Side-chain choices for a minibinder against ubiquitinyl hydrolase 1

This site on eukaryotic ubiquitinyl hydrolase 1 posed a mixed chemical problem: aromatic rings and methionines lay among charged side chains and exposed backbone. A binder had to cover the greasy parts without leaving polar groups cut off from both water and a partner.

Target sequence: MCIRKVFDSSVRYAENLQQLNNGKKIPPSGWKCEKCELTTNLWLNLTDGSILCGRRFFDGSGGNNHAVEHFQEVKYPLAVKLGTITATSGDVYSYVEDDMVEDPYLAKHLAHFGINVAALEK

Starting 91-residue minibinder: DYLSEVVEIFKEALEDNGLSYEAEREGNRAVIRFIYKGTNYLFALIYFKKSRLIMMDLFNLDNGGKDTGDEKDKKDAKKILEIMFKYLAER

Backbone model:
């Protein structure tokens, strides 16, 4: 969940994002980390469709780091936070830039996984 | 800085609702721990410098981040978020 600010529009990696032809389809709800039991703080990797939990915080709380560990192995740079996707937007993070980014092609990238954002209520 | 401003707003929201809290910060990350109706919660905030956005998550520390389907848990989390966003919107 992000507080809105004027956004520096970097679209690096989004314009050239290659998505694997692995047949992965993402359901509209009921997500769980693929490597643990967390059902919140989940990131969908836009390249391979992995659903993995976010980072652990300095006090030991938060996620179990599975999404960032996956990036460290495979280097697929963009992930969207599940639960933030609407017909017009989603919270996209770039592991390479270590920052939130805009993906102007997000609807296309989600359609690859069977997510129809036009069917979502605005 | 901006992260500190948001953290102070959330502290005010908790104080105005009679809730005790502990807040910690390390670099661009902050956590606020509090108890709401007997359940331990953590509000996590991450400031992203380039985008100038703060990402926030609310965690129920007593259920280990699992969705239990409990109607009380869902209602309480929704109420906490409503309180926090009301205070944020007033600024």
């Amino acid at each position: 969940m992000c507080i809105r600010k004027v956004f520096d529009s970097s679209v690096r990696y989004a314009e050239n994002l290659q998505q694997l032809n692995n047949g992965k389809k993402i359901p509209p709800s009921g997500w769980k980390c693929e490597k643990c039991e967390l059902t919140t703080n989940l990131w969908l990797n836009l390249t391979d469709g992995s659903i993995l939990c976010g980072r652990r915080f300095f006090d030991g709380s938060g996620g179990n780091n599975h999404a960032v560990e996956h990036f460290q192995e495979v280097k697929y740079p963009l992930a969207v936070k599940l639960g933030t996707i609407t017909a017009t937007s989603g919270d996209v993070y770039s592991y390479v830039e270590d920052d939130m980014v805009e993906d102007p092609y997000l609807a296309k990238h989600l359609a690859h996984f069977g997510i129809n954002v036009a069917a979502l209520e605005k | 800085d901006y992260l500190s401003e948001v953290v102070e707003i959330f502290k005010e929201a908790l104080e105005d609702n009679g809730l005790s809290y502990e807040a910690e910060r390390e670099g661009n990350r902050a956590v606020i721990r509090f108890i709401y109706k007997g359940t331990n919660y953590l509000f996590a905030l991450i400031y992203f410098k380039k985008s100038r956005l703060i990402m926030m998550d609310l965690f129920n520390l007593d259920n280990g981040g699992k969705d239990t389907g409990d109607e009380k848990d869902k209602k309480d989390a929704k109420k906490i978020l409503e309180i926090m966003f009301k205070y944020l919107a007033e600024r």

All interfaces here were modelled, and the effects on binding were predicted from those models rather than measured. Residues belong to the binder unless marked as the target's.

1. Given R33H/M56A, predicted binding stayed about level, so the starting design remained the current lead. Position 33 in strand 2 lost its salt bridge to target D59, while A56 in strand 4 gained a backbone hydrogen bond to target M1 and contact with target I3. These changes may have offset each other.

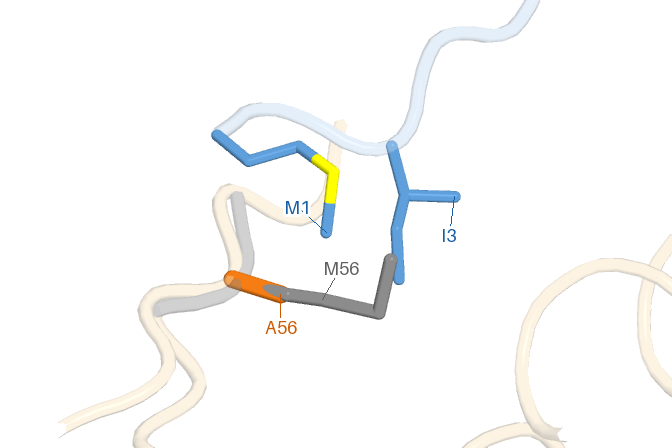
M56A beside target M1 and I3, with the old side chain gray, the new one orange and target residues blue. Each close-up shows one of several predicted models, with close polar atoms joined by dashes; the text counts only contacts that most of the models share.

2. The bottom line on K49S/M56E was poorer predicted binding. Loop residue K49 had only grazed target D99, as M56 had target K81, and the mutant could not be placed reliably. A carboxylate near the target's hydrophobic N-terminus was one possible cause.

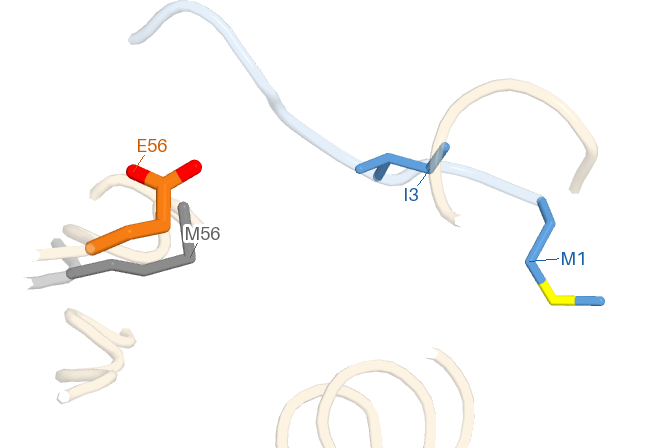
M56E with target M1 and I3.

3. Adding R29V/L53S was predicted to make binding much tighter, and this mutant became the current lead. In strand 2, valine removed a positive charge near target R55 and contacted target F57 as well as F58. In strand 4, serine gave up leucine's close contact with target M100, while F85 picked up target I3. Relief of repulsion was a plausible explanation, though neither mutation was tried alone.

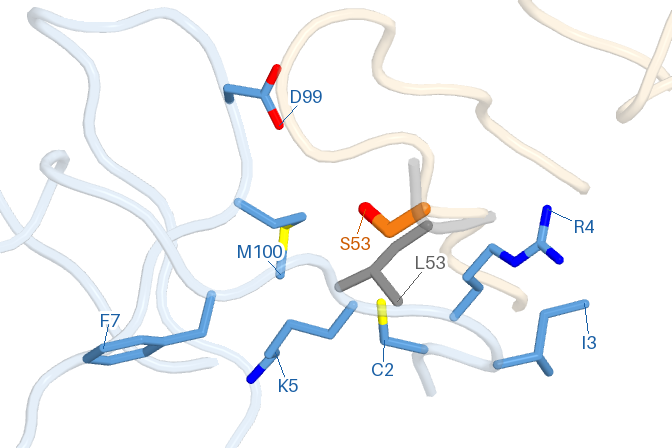
L53S among target C2, R4, D99 and M100.

4. With the current lead as the baseline, D57Q/F59Y left computed affinity about the same and was not kept. On strand 4, Q57 replaced the salt bridge to target K81 with a hydrogen bond. Y59 preserved the ring's contacts with target N41, F57 and G62 and added a hydrogen bond to that asparagine.

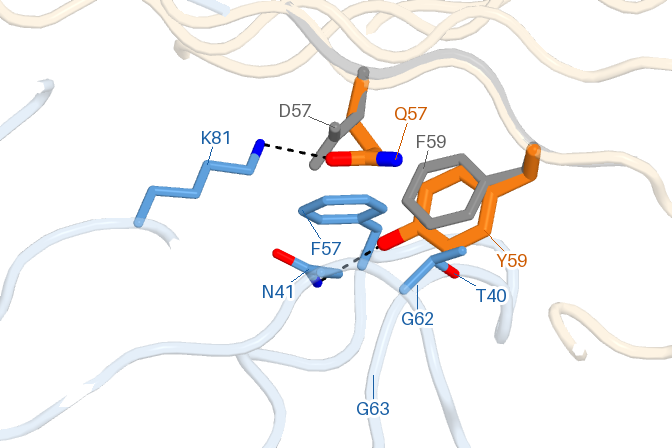
D57Q/F59Y with target N41, F57, G62 and K81.

5. If tested, Y2Q/F48S was expected to come out far behind the current lead. Y2 in helix 1 had rested against target R4, and F48 in strand 3 against target Y93, D99 and M100. No dependable binding geometry emerged. Stripping the ring from that patch at position 48 probably hurt, but both aromatics went together.

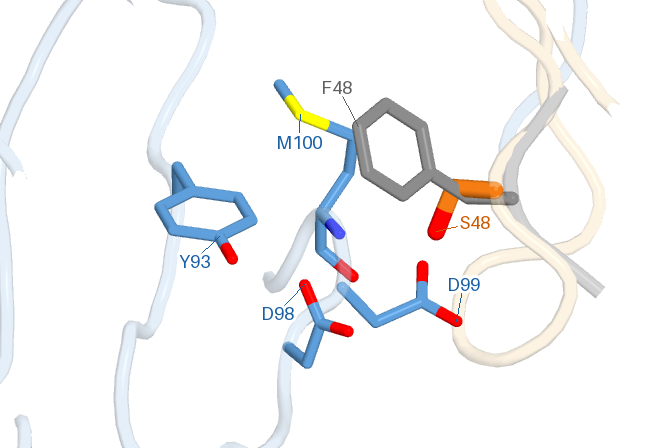
F48S laid onto the earlier design's pose, with target Y93, D98, D99 and M100.

6. Modelled binding dropped with S53V/L88S. Valine restored contact with target M100, but serine in helix 2 abandoned target I3. V6 and I54 lost that residue too, including the backbone hydrogen bond from I54, suggesting that a small hydrophobic cluster had supported the strand pairing.

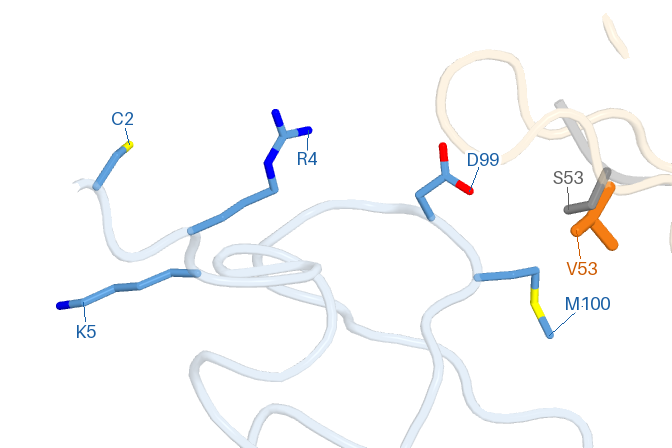
S53V near target C2, R4, D99 and M100.

7. For E26L/I54L, the predicted verdict was essentially unaffected binding, and the current lead stood. L26 in strand 1 lay against target F58, as glutamate had. In strand 4, L54 lost contact with target I3 and made its backbone hydrogen bond to target R4 instead, perhaps a fair exchange.

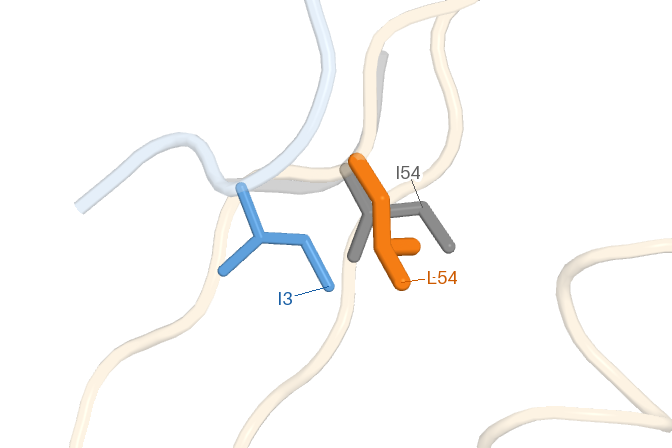
I54L beside target I3.

8. Adding L42F/G65M was expected to weaken binding. F42 in strand 3 settled against target S61. Loop residue 65 moved its backbone hydrogen bonding from target T39 to T40 and took up contact with target G62, which F59 lost. The added bulk may have disturbed the loop's fit.

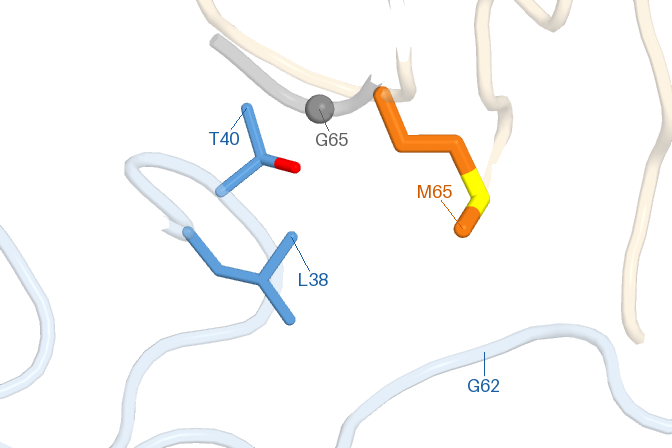
G65M with target L38, T40 and G62.

9. Relative to the current lead, M56L/G64L held predicted affinity near baseline and was set aside. L56 retained the backbone hydrogen bond to target M1 and the contact with target I3. In the loop, L64 only skimmed target L38, just as glycine had.

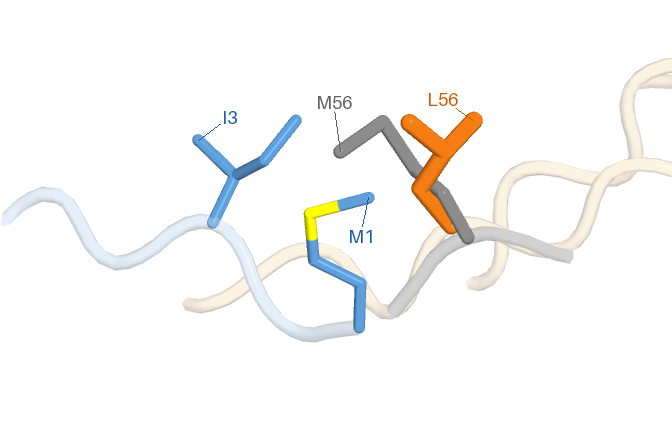
M56L next to target M1 and I3.

10. In a test, G65N/K66M was expected to finish about level with the current lead, which stayed in place. N65 lost the backbone hydrogen bonding to target T39, and position 66 remained at the fringe of the interface. That bonding appeared dispensable here.

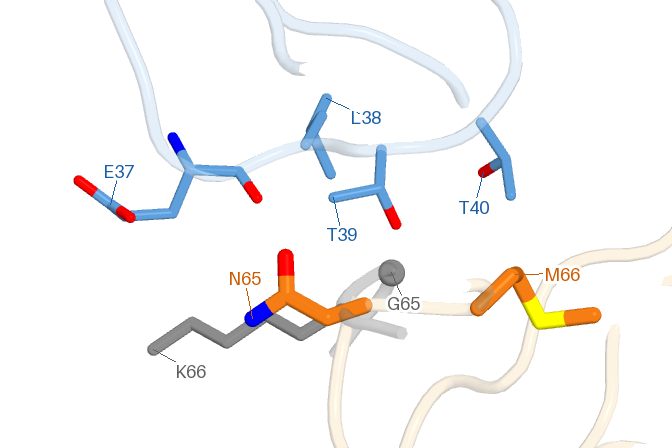
G65N/K66M alongside target E37, L38, T39 and T40.

11. Predicted binding rose with I46E/M55L, making this mutant the current lead. L55 in strand 4 kept methionine's contacts with target W43 and M100 and also reached target M1 and C2. E46 in strand 3 only brushed target R55 and F57, whereas isoleucine had sat against the latter. A better fit for leucine was a reasonable inference, but the pair was not separated.

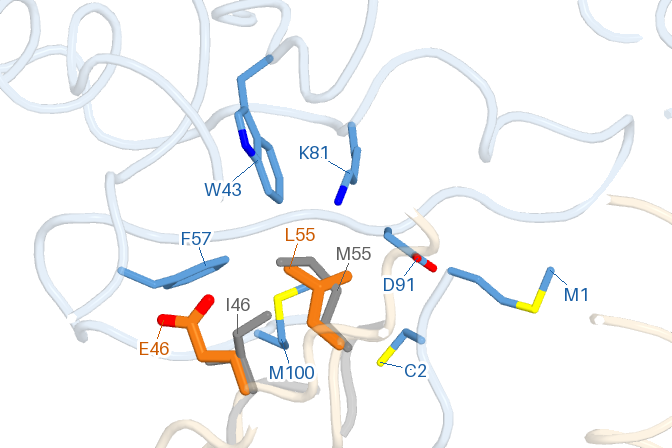
I46E/M55L with target M1, C2, W43, F57 and M100.

12. The bottom line on L55K/G65V was far poorer computed binding, with no trustworthy placement of the binder. Lysine would have brought a charge against target W43 and M100. Valine may also have strained the loop where glycine had hydrogen-bonded to target T39 and T40.

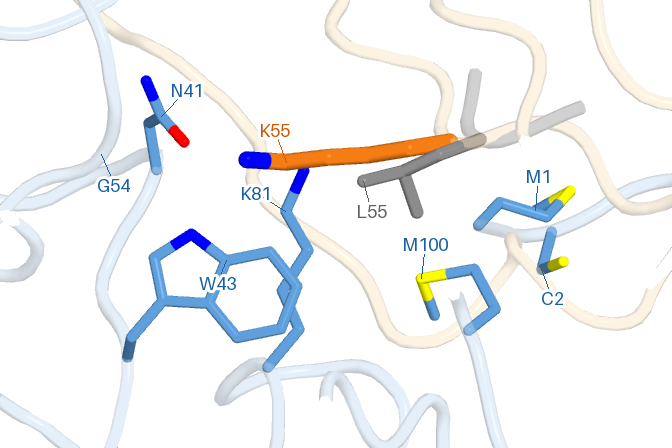
L55K superimposed on the earlier design's pose, with target M1, C2, W43 and M100.

13. Introducing S53Y/L55V was predicted to loosen binding. Y53 exchanged contact with target R4 for target M100 and D91, hydrogen-bonding to the aspartate. The shorter V55 kept target W43 and M100 but lost target M1 and C2. Both I54 and M56 lost their backbone pairing with the target, which probably outweighed the new contacts.

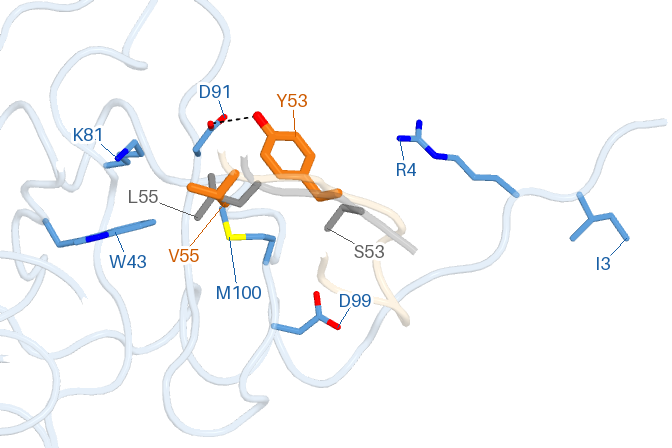
S53Y/L55V among target R4, W43, K81, D91 and M100.

14. Against the current lead, E46T/F85K raised predicted affinity, and both mutations were carried forward. T46 stayed in marginal contact with target F57, and K85 in helix 2 met target M1, as phenylalanine had. Elsewhere, F10 gained target I3 while M56 lost it, and F59 recovered target F57. These shifts did not clearly explain the gain.

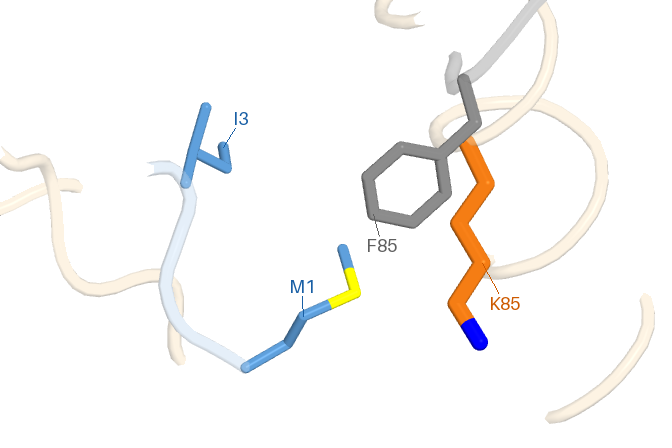
F85K near target M1 and I3.

15. If tested, Y2E/T46E was expected to roughly tie with the current lead, so it was not adopted. E2 lost tyrosine's faint contact with target I3, and E46 only grazed target R55 and F57. Neither position seemed to carry much, hinting that F85K had mattered more in the previous mutant.

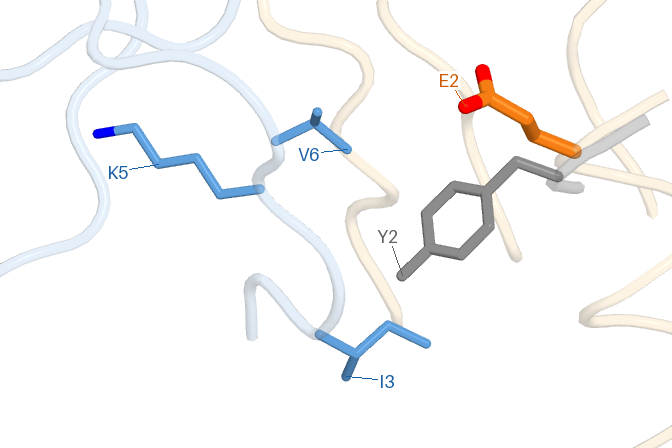
Y2E with target I3, K5 and V6.

16. Given S51M/K66H, modelled binding fell sharply. In the loop after strand 3, M51 reached target S9 and kept its backbone hydrogen bond to target D99, but the bonds to that aspartate from the serine hydroxyl and the K50 backbone disappeared. H66 stayed against target E37 and added a hydrogen bond to its backbone, leaving position 51 the likelier cause.

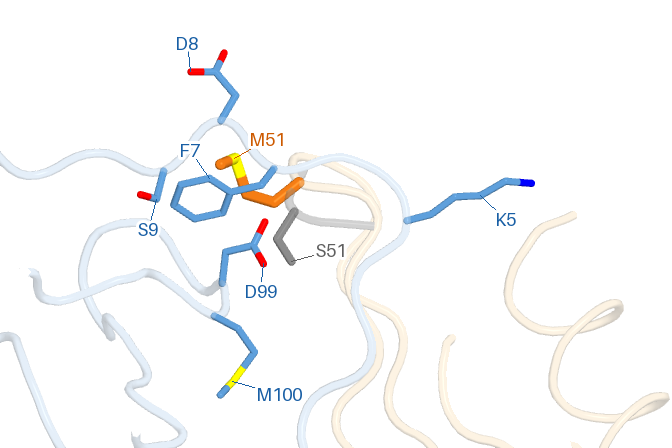
S51M beside target F7, S9, D99 and M100.

17. The predicted result of E26L/V31Y was much poorer binding. L26 still touched target F58, but Y31 in strand 2 left target F58 and D59 for target F57. Meanwhile, V29 lost target F57 and E24 lost target F58. Since E26L had been tolerated in mutant 7, crowding by tyrosine was the more probable explanation.

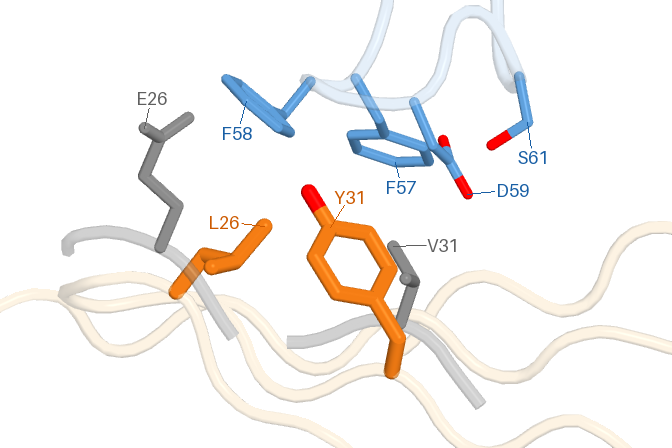
E26L/V31Y with target F57, F58, D59 and S61.

Mutant 14 ranked best overall, with far better predicted binding than the start, from which it differed by R29V/I46T/L53S/M55L/F85K.

Its sequence: DYLSEVVEIFKEALEDNGLSYEAEREGNVAVIRFIYKGTNYLFALTYFKKSRSILMDLFNLDNGGKDTGDEKDKKDAKKILEIMKKYLAER

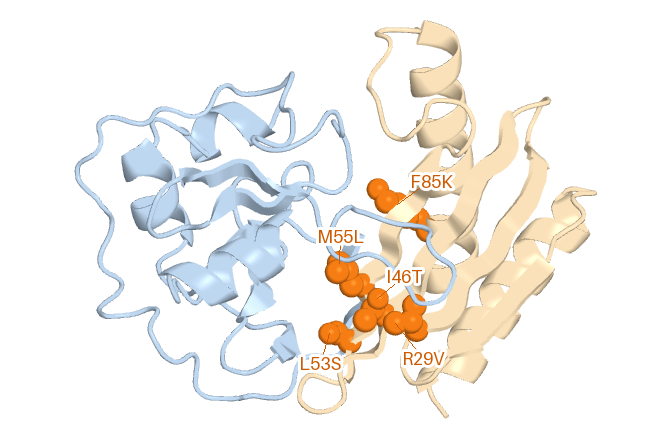
The whole final complex, with the target pale blue, the binder pale orange and side chains that differ from the start shown as orange spheres.

Because the mutations came in pairs, the preferences at single positions were inferences. The predictions favored compact hydrophobic residues at 29 and 31 against target F57 and F58, an aromatic ring at 48 against target Y93 and M100, and leucine at 55 against target W43 and M100. Among polar features, they favored serine at 51 to hydrogen-bond with target D99, a small residue at 53, and backbone pairing from 54 and 56 to the target's N-terminal strand, with L88 covering target I3 and lysine at 85 beside target M1.

The models accepted aspartate or glutamine at 57 facing target K81, phenylalanine or tyrosine at 59, and some variety at 26, 46 and 64. They argued against positive charge near target R55, charge at 55 or 56, and bulky side chains at 31, 51 or 53, where new contacts came at the expense of existing ones.